User: The target is a carrier domain-containing protein from Streptomyces.

Target sequence: MEYLGATVEELRELPPHEFRKAVEALVAQEFRTALYMTEDEELPLDVGFFDLGLTSLRLSDIKQVLETRLQQEIDIAVLFRRPTVGQLIDYLSGE

Starting nanobody, numbered sequentially along the chain: QVQLQESGGGLVQAGGSLRLSCAASRSISSFLLMNWYRQPPGMQRELVATIMREGIIYYADSVKGRFTISRDRARNTVYLQMNSLKPEDTGVYYCNALRSNGEGGGVDDYWGQGTQVTVSS

Backbone model:
């Protein structure tokens, strides 16, 4: 929650553990929005994006939003190779 | 199993153009997406361009406006037209394809051997 309002400069200064929490919050927000979920609903972390009902177009939109928020390019193929929310969080956090 | 074979690399002066080809041993309509990556000297491999089965195309910011990805389904070939080349574009260029393996969104990941592009100043 509190990470959703942070600037990229604030995120870059976080220790690794806190940075991961920020990535978790940002990614979860975008996927809940794309899936029309409320904050009370459990976001599946281990279900494939296409099994959740997302399209390639919707995934590309999510990529663009996350790139803007994190100010880093995201390899679009990662969304296909690592096609779950949990895997995407791991990818974005481990850099 | 899928075989990918790149061609068209070479030495070119800055400002020049090259066209890379990636011939696939299986219909390219079967792939979820095809990619061009490059590995500059001493650096990690990076995505250059993507074309998805649906026709959605993406470019890395560093090549946008200069490079064009396209495909020819009849020849099972994907191309990368590289214009206005810079020394920074030097590297080994790899063709990559992802195909659904039919298991809940899982993919098979295929790579070519790479083709060298060298841009001299």
């Amino acid at each position: 929650m509190e990470y959703l309002g942070a600037t990229v400069e604030e995120l870059r200064e976080l220790p690794p553990h806190e940075f991961r929490k920020a990535v978790e919050a940002l990614v979860a927000q975008e996927f809940r929005t794309a899936l029309y979920m409320t904050e009370d609903e459990e976001l599946p972390l281990d279900v494939g994006f296409f099994d959740l009902g997302l399209t390639s177009l919707r995934l590309s939109d999510i990529k663009q939003v996350l790139e803007t928020r994190l100010q880093q390019e995201i390899d679009i193929a990662v969304l296909f190779r690592r096609p779950t929310v949990g895997q995407l969080i791991d990818y974005l956090s481990g850099e | 199993q899928v075989q990918l074979q790149e061609s068209g690399g070479g030495l070119v002066q800055a400002g020049g153009s090259l066209r890379l080809s990636c011939a696939a041993s299986r219909s390219i309509s079967s792939f979820l997406l095809m990619n061009w990556y490059r590995q500059p000297p001493g650096m990690q491999r990076e995505l250059v361009a993507t074309i998805m089965r649906e026709g959605i195309i993406y470019y890395a910011d560093s090549v946008k406006g200069r490079f064009t990805i396209s495909r020819d389904r009849a020849r099972n070939t994907v191309y990368l037209q590289m214009n206005s080349l810079k020394p920074e574009d030097t590297g080994v260029y790899y063709c990559n394809a992802l195909r659904s393996n039919g298991e809940g969104g899982g993919v098979d990941d295929y790579w070519g051997q790479g083709t060298q592009v060298t841009v001299s100043s």

Expert: All structures and outcomes here come from computational prediction, not from experiment.

User: What does Leu98Asp in the nanobody's CDR3 do?

Expert: It is predicted to be severely damaging. Leu98 rests against the target's Ala77 and Arg81, and with aspartate no reliable complex emerges. A negative charge might seem to suit arginine, but this spot probably needs leucine's nonpolar surface.

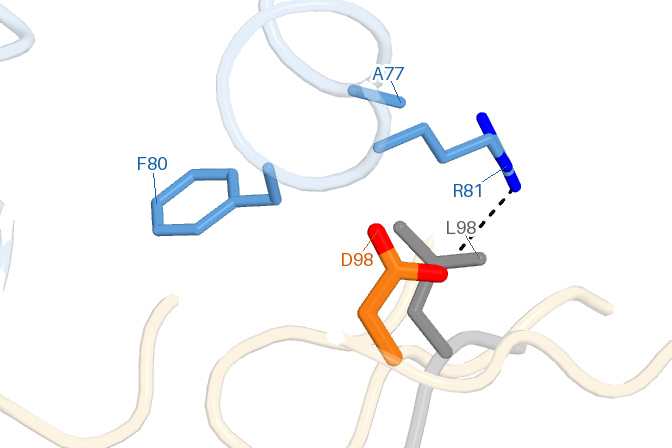
Leu98Asp beside the target's Ala77, Phe80 and Arg81, with the old side chain gray, the new one orange and target residues blue. Only one of the repeated predictions is pictured each time, with dashes for its possible hydrogen bonds; a bond that most other predictions lack is treated as absent in the text.

User: And Leu33Trp in CDR1?

Expert: This candidate is predicted to bind far worse. Leu33 lies against the target's Ala77 and Phe80, while the tryptophan version has no convincing placement. The large indole may not fit there.

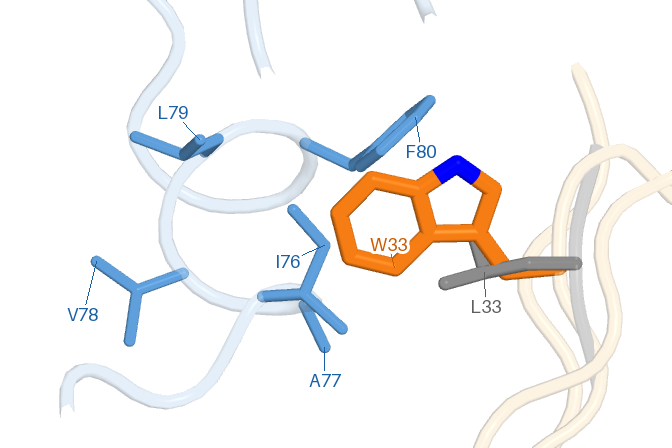
Leu33Trp, overlaid on the parent's pose, near target residues Ile76, Ala77 and Phe80.

User: What about Tyr58Leu in CDR2 with Gly105Asn in CDR3?

Expert: The pair is predicted to improve binding and becomes the parent. Tyr58 hydrogen-bonds to the target's Ser60 and touches Ile76; leucine gives up that bond and packs against Lys63 and Ile76. Gly105 only grazes the target, whereas asparagine hydrogen-bonds to its Asp51 and rests on Pro83. The binder's Val107 loses contact with target Phe80. The new polar contact could help, but neither mutation can be credited alone.

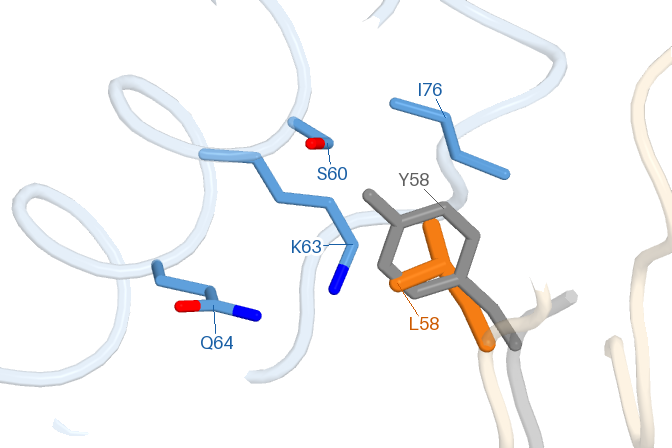
Tyr58Leu with the target's Ser60, Lys63, Gln64 and Ile76.

User: How does Leu33Ile fare together with Asn96Ser in CDR3?

Expert: The expected result is a weaker binder. Ile33 keeps the target's Phe80 but loses Ala77, and Ser96 only brushes Arg81, to which Asn96 hydrogen-bonds. Other contacts go too: binder Leu58 with target Lys63, Leu98 with Ala77, and Asp61's backbone hydrogen bond to Glu73. Isoleucine's earlier branching may disturb the fit, though serine could contribute.

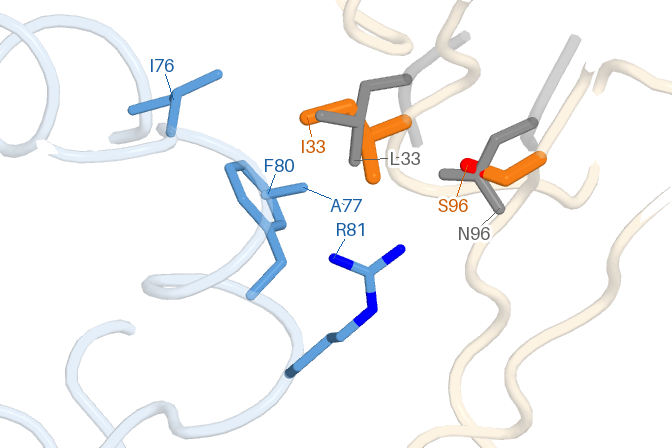
Leu33Ile and Asn96Ser near the target's Ile76, Ala77, Phe80 and Arg81.

User: And Leu33Ala with Asn105Gly?

Expert: Together they are predicted to impair binding sharply, and no dependable pose remains. Alanine removes most of the side chain that meets the target's Ala77 and Phe80, and glycine removes the one reaching Asp51 and Pro83. The starting design docks with Gly105, so Ala33 is the likelier cause.

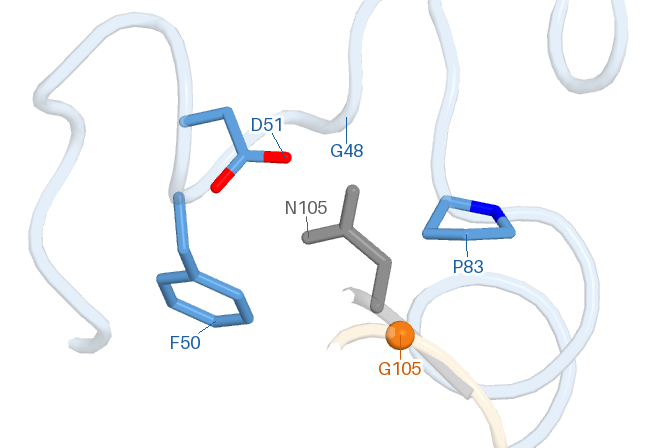
Asn105Gly beside the target's Gly48, Phe50, Asp51 and Pro83.

User: What happens with Leu33Lys?

Expert: Predicted binding is much worse, with no clear docking arrangement. Lysine brings a charge to where leucine meets the target's nonpolar Ala77 and Phe80, and shielding that charge from water is probably costly.

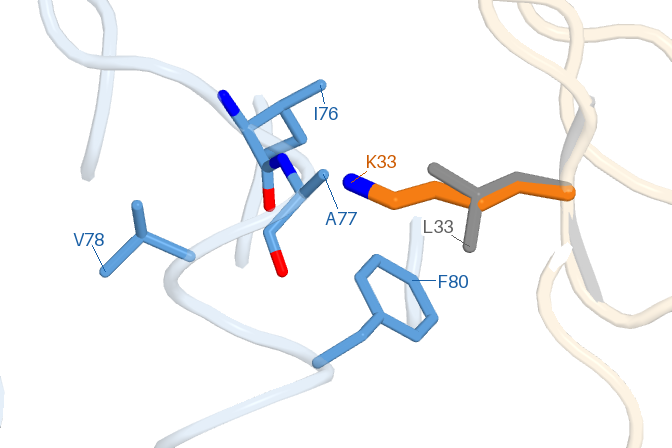
Leu33Lys, superimposed on the parent's pose, near target residues Ile76, Ala77 and Phe80.

User: And Leu33Tyr?

Expert: It is predicted to be very damaging, leaving the complex unresolved. A ring could in principle stack on the target's Phe80, but the substitutions so far suggest that this site wants leucine's size and shape as well as its hydrophobicity.

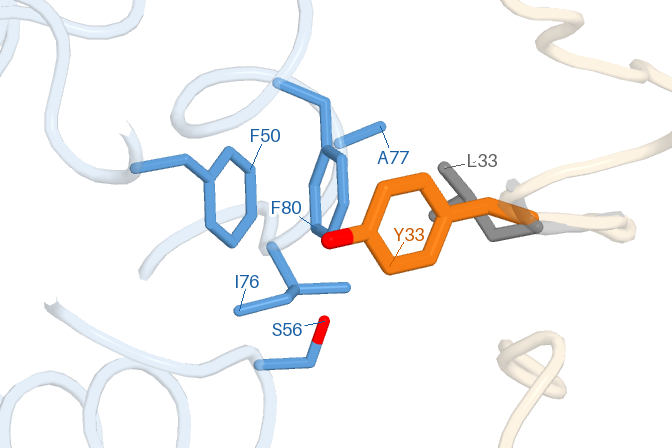
Leu33Tyr, placed on the parent's pose, among target residues Phe50, Ser56, Ile76, Ala77 and Phe80.

User: What does Gly104Ala in CDR3 do?

Expert: It is predicted to be tolerated, with no real gain, so the parent stays. Gly104 has no consistent target contact. Alanine skims the target's Asp51, while the binder's Asn105 loses its hydrogen bond to that residue. That bond therefore seems dispensable.

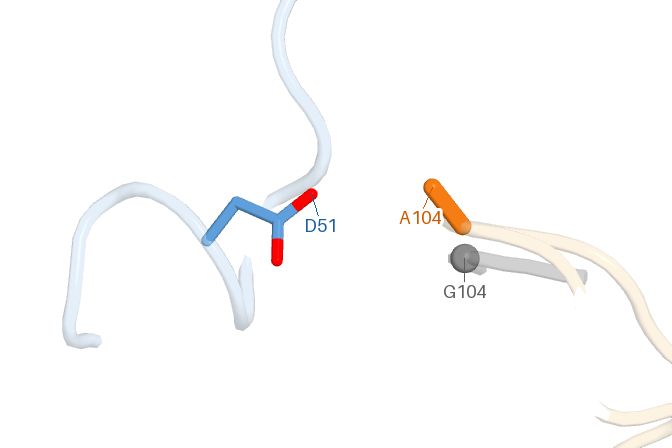
Gly104Ala next to the target's Asp51.

User: How about Thr50Val in CDR2?

Expert: This is expected to be a far weaker binder. Thr50 sits against the target's Ile76, and with valine no trustworthy pose is found. Swapping a hydroxyl for a methyl looks suitable beside isoleucine, so the contact doesn't explain the loss. The hydroxyl may support the nanobody's own structure.

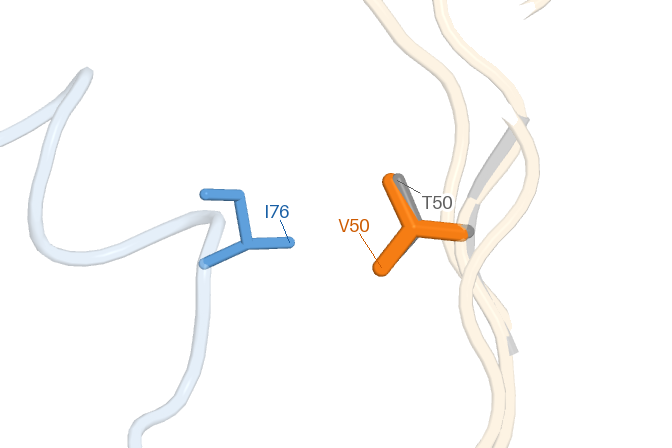
Thr50Val, overlaid on the parent's pose, beside the target's Ile76.

User: What about Leu58Phe with Asn96Ser?

Expert: The combination is predicted to be advantageous and is the new parent. Phe58 keeps leucine's contacts with the target's Lys63 and Ile76 and adds Ser60 and Gln64, plausibly because a broad ring covers more of that helical surface. Ser96 hydrogen-bonds to target Arg81, as asparagine does.

Elsewhere, binder Asn105 gains packing and a backbone hydrogen bond with target Phe50. Binder Met52 trades target Ile76 for Ser56, which binder Ile56 no longer touches. This candidate alone cannot separate the two mutations.

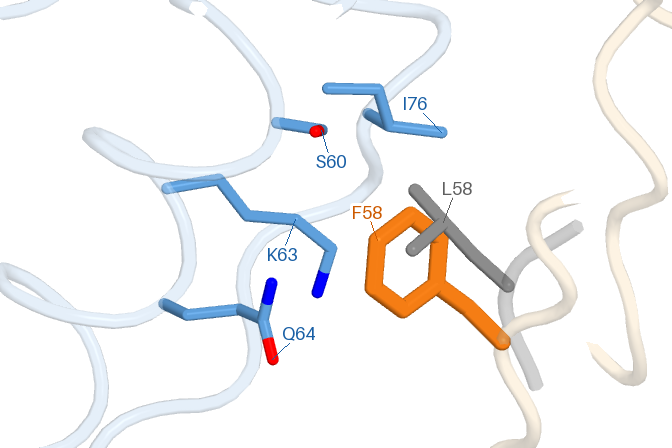
Leu58Phe with the target's Ser60, Lys63, Gln64 and Ile76.

User: And Leu33Tyr combined with Tyr59Asp in CDR2?

Expert: The candidate is predicted to bind far worse and has no credible placement. It replaces the leucine against the target's Ala77 and Phe80, and puts an acid where Tyr59 grazes Glu73. Charge repulsion is possible, but Leu33Tyr alone is very damaging in the earlier prediction, so little can be concluded about Asp59.

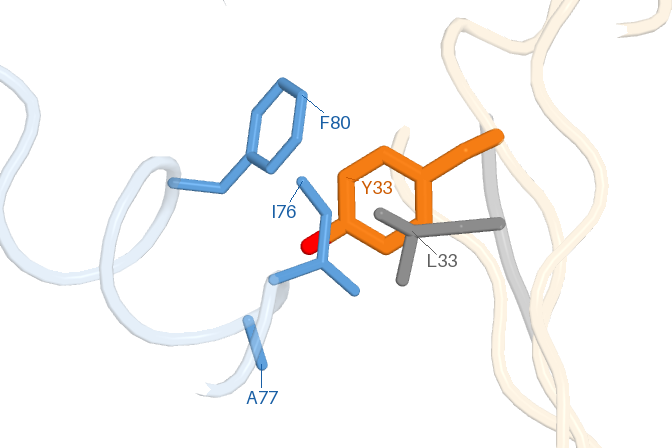
Leu33Tyr near the target's Ile76, Ala77 and Phe80.

User: What does Asn35Thr in CDR1 do?

Expert: It is predicted to improve binding, so it is carried forward. Asn35 lightly touches the target's Ala77 and Arg81, and threonine only skims Ala77. The benefit may be indirect: binder Leu47 now packs against target Glu73, Met52 regains Ile76, and binder Asp61 no longer lies against Glu73, which should ease repulsion between the acids.

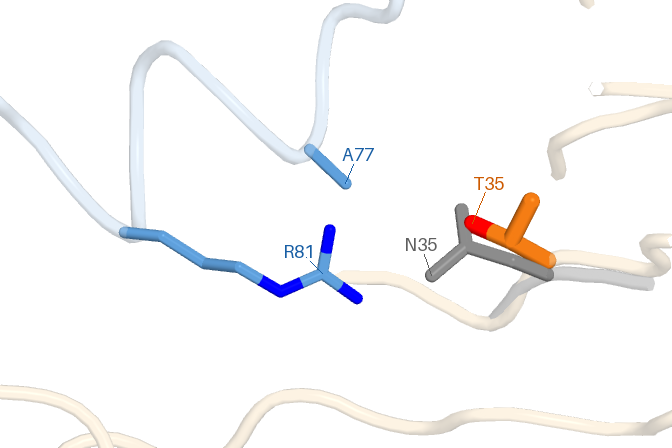
Asn35Thr beside the target's Ala77 and Arg81.

User: How do Leu32Met in CDR1 and Met52Asn in CDR2 fare together?

Expert: They are predicted to be highly damaging, and no well-defined complex forms. Leu32 touches the target's Phe80, while Met52 spans Ser56, Ile76 and Phe80. A short, polar asparagine seems poorly suited to that largely nonpolar patch, but the change at 32 may matter too.

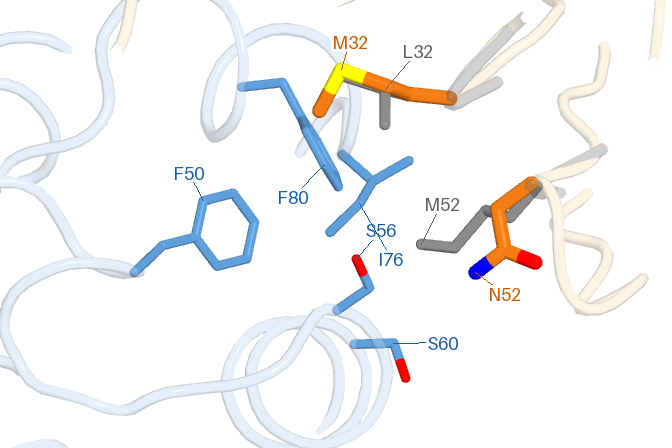
Met52Asn and Leu32Met, laid over the parent's pose, near target residues Phe50, Ser56, Ile76 and Phe80.

User: And Asp109Phe in CDR3?

Expert: It is predicted to impair binding. Asp109 forms a salt bridge with the target's Arg81, which phenylalanine hardly reaches. The binder's Tyr37 and Ser96 also lose their hydrogen bonds to Arg81, suggesting that the aspartate holds it in place, and Asn105 leaves target Gly48. A hydrogen bond from binder Glu54 to target Ser56 and packing of Val107 against Arg81 do not make up the loss.

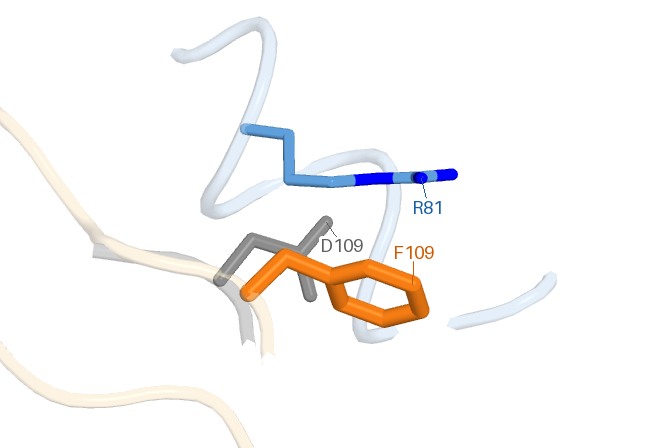
Asp109Phe beside the target's Arg81.

User: What about Leu98Trp?

Expert: A much weaker binder is expected. In this parent Leu98 nestles against the target's Ala77, Phe80 and Arg81, whereas tryptophan yields no reliable pose. Taken with the aspartate result, this suggests a need for a nonpolar side chain of moderate size.

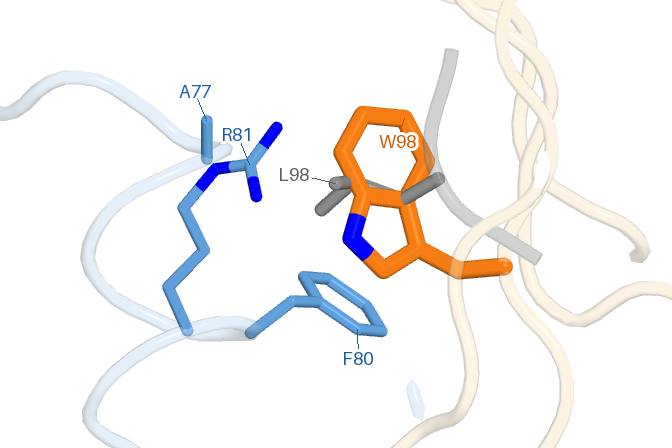
Leu98Trp with the target's Ala77, Phe80 and Arg81.

User: And Ser96Asn?

Expert: This reversal is predicted to be neutral, and the parent keeps serine. Either residue hydrogen-bonds to the target's Arg81. That points to Phe58 as the source of the earlier paired gain, and to Ile33 as the source of the earlier paired loss, although the surrounding sequences differ.

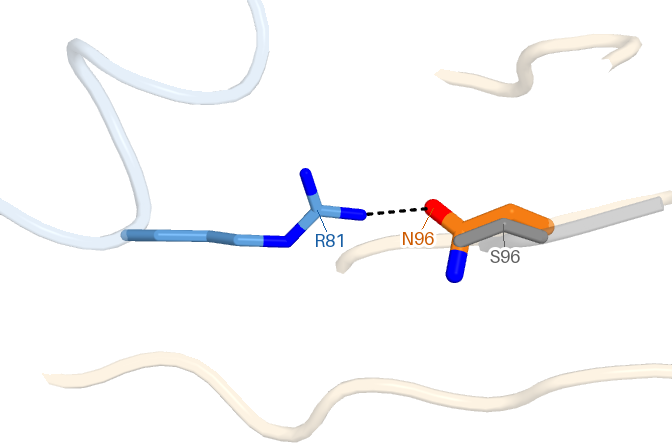
Ser96Asn next to the target's Arg81.

User: Which design is best overall, and what does this target want?

Expert: The best carries Asn35Thr, Tyr58Phe, Asn96Ser and Gly105Asn. It is predicted to bind far better than the starting nanobody, though confidence in its modelled interface is only moderate.

Final sequence: QVQLQESGGGLVQAGGSLRLSCAASRSISSFLLMTWYRQPPGMQRELVATIMREGIIFYADSVKGRFTISRDRARNTVYLQMNSLKPEDTGVYYCSALRSNGEGNGVDDYWGQGTQVTVSS

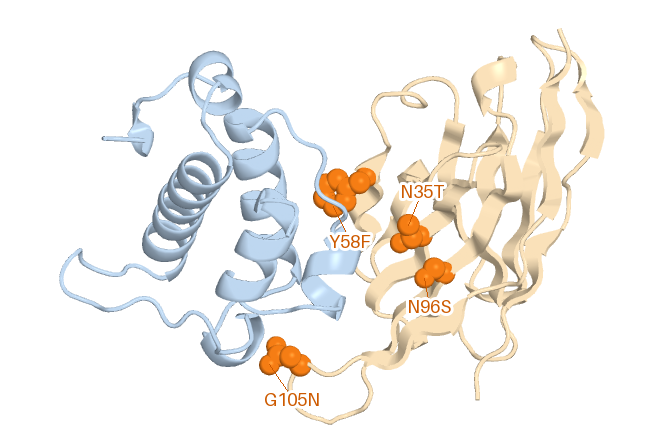
The final complex, with the target pale blue, the binder pale orange and side chains that differ from the start as orange spheres.

The predictions favor closely fitting nonpolar side chains over the target's Ile76, Ala77 and Phe80. That means leucine at binder positions 33 and 98, with Leu32 and Met52 alongside, although those two are only changed together. Thr50 is preferred to valine against Ile76, and phenylalanine at 58 suits the surface extending to Ser60, Lys63 and Gln64.

Around the target's Arg81, they favor polar partners: an acid at binder position 109, serine or asparagine at 96, and the retained Tyr37, which also hydrogen-bonds to target Asp75. Threonine is preferred at 35. Asn105 reaches the target's Phe50, Asp51 and Pro83, though its own contribution is uncertain, and position 104 accepts glycine or alanine.

The changes they disfavor are charge or aromatic bulk at 33 and 98, probably a smaller or differently branched residue at 33, and loss of the salt bridge to the target's Arg81.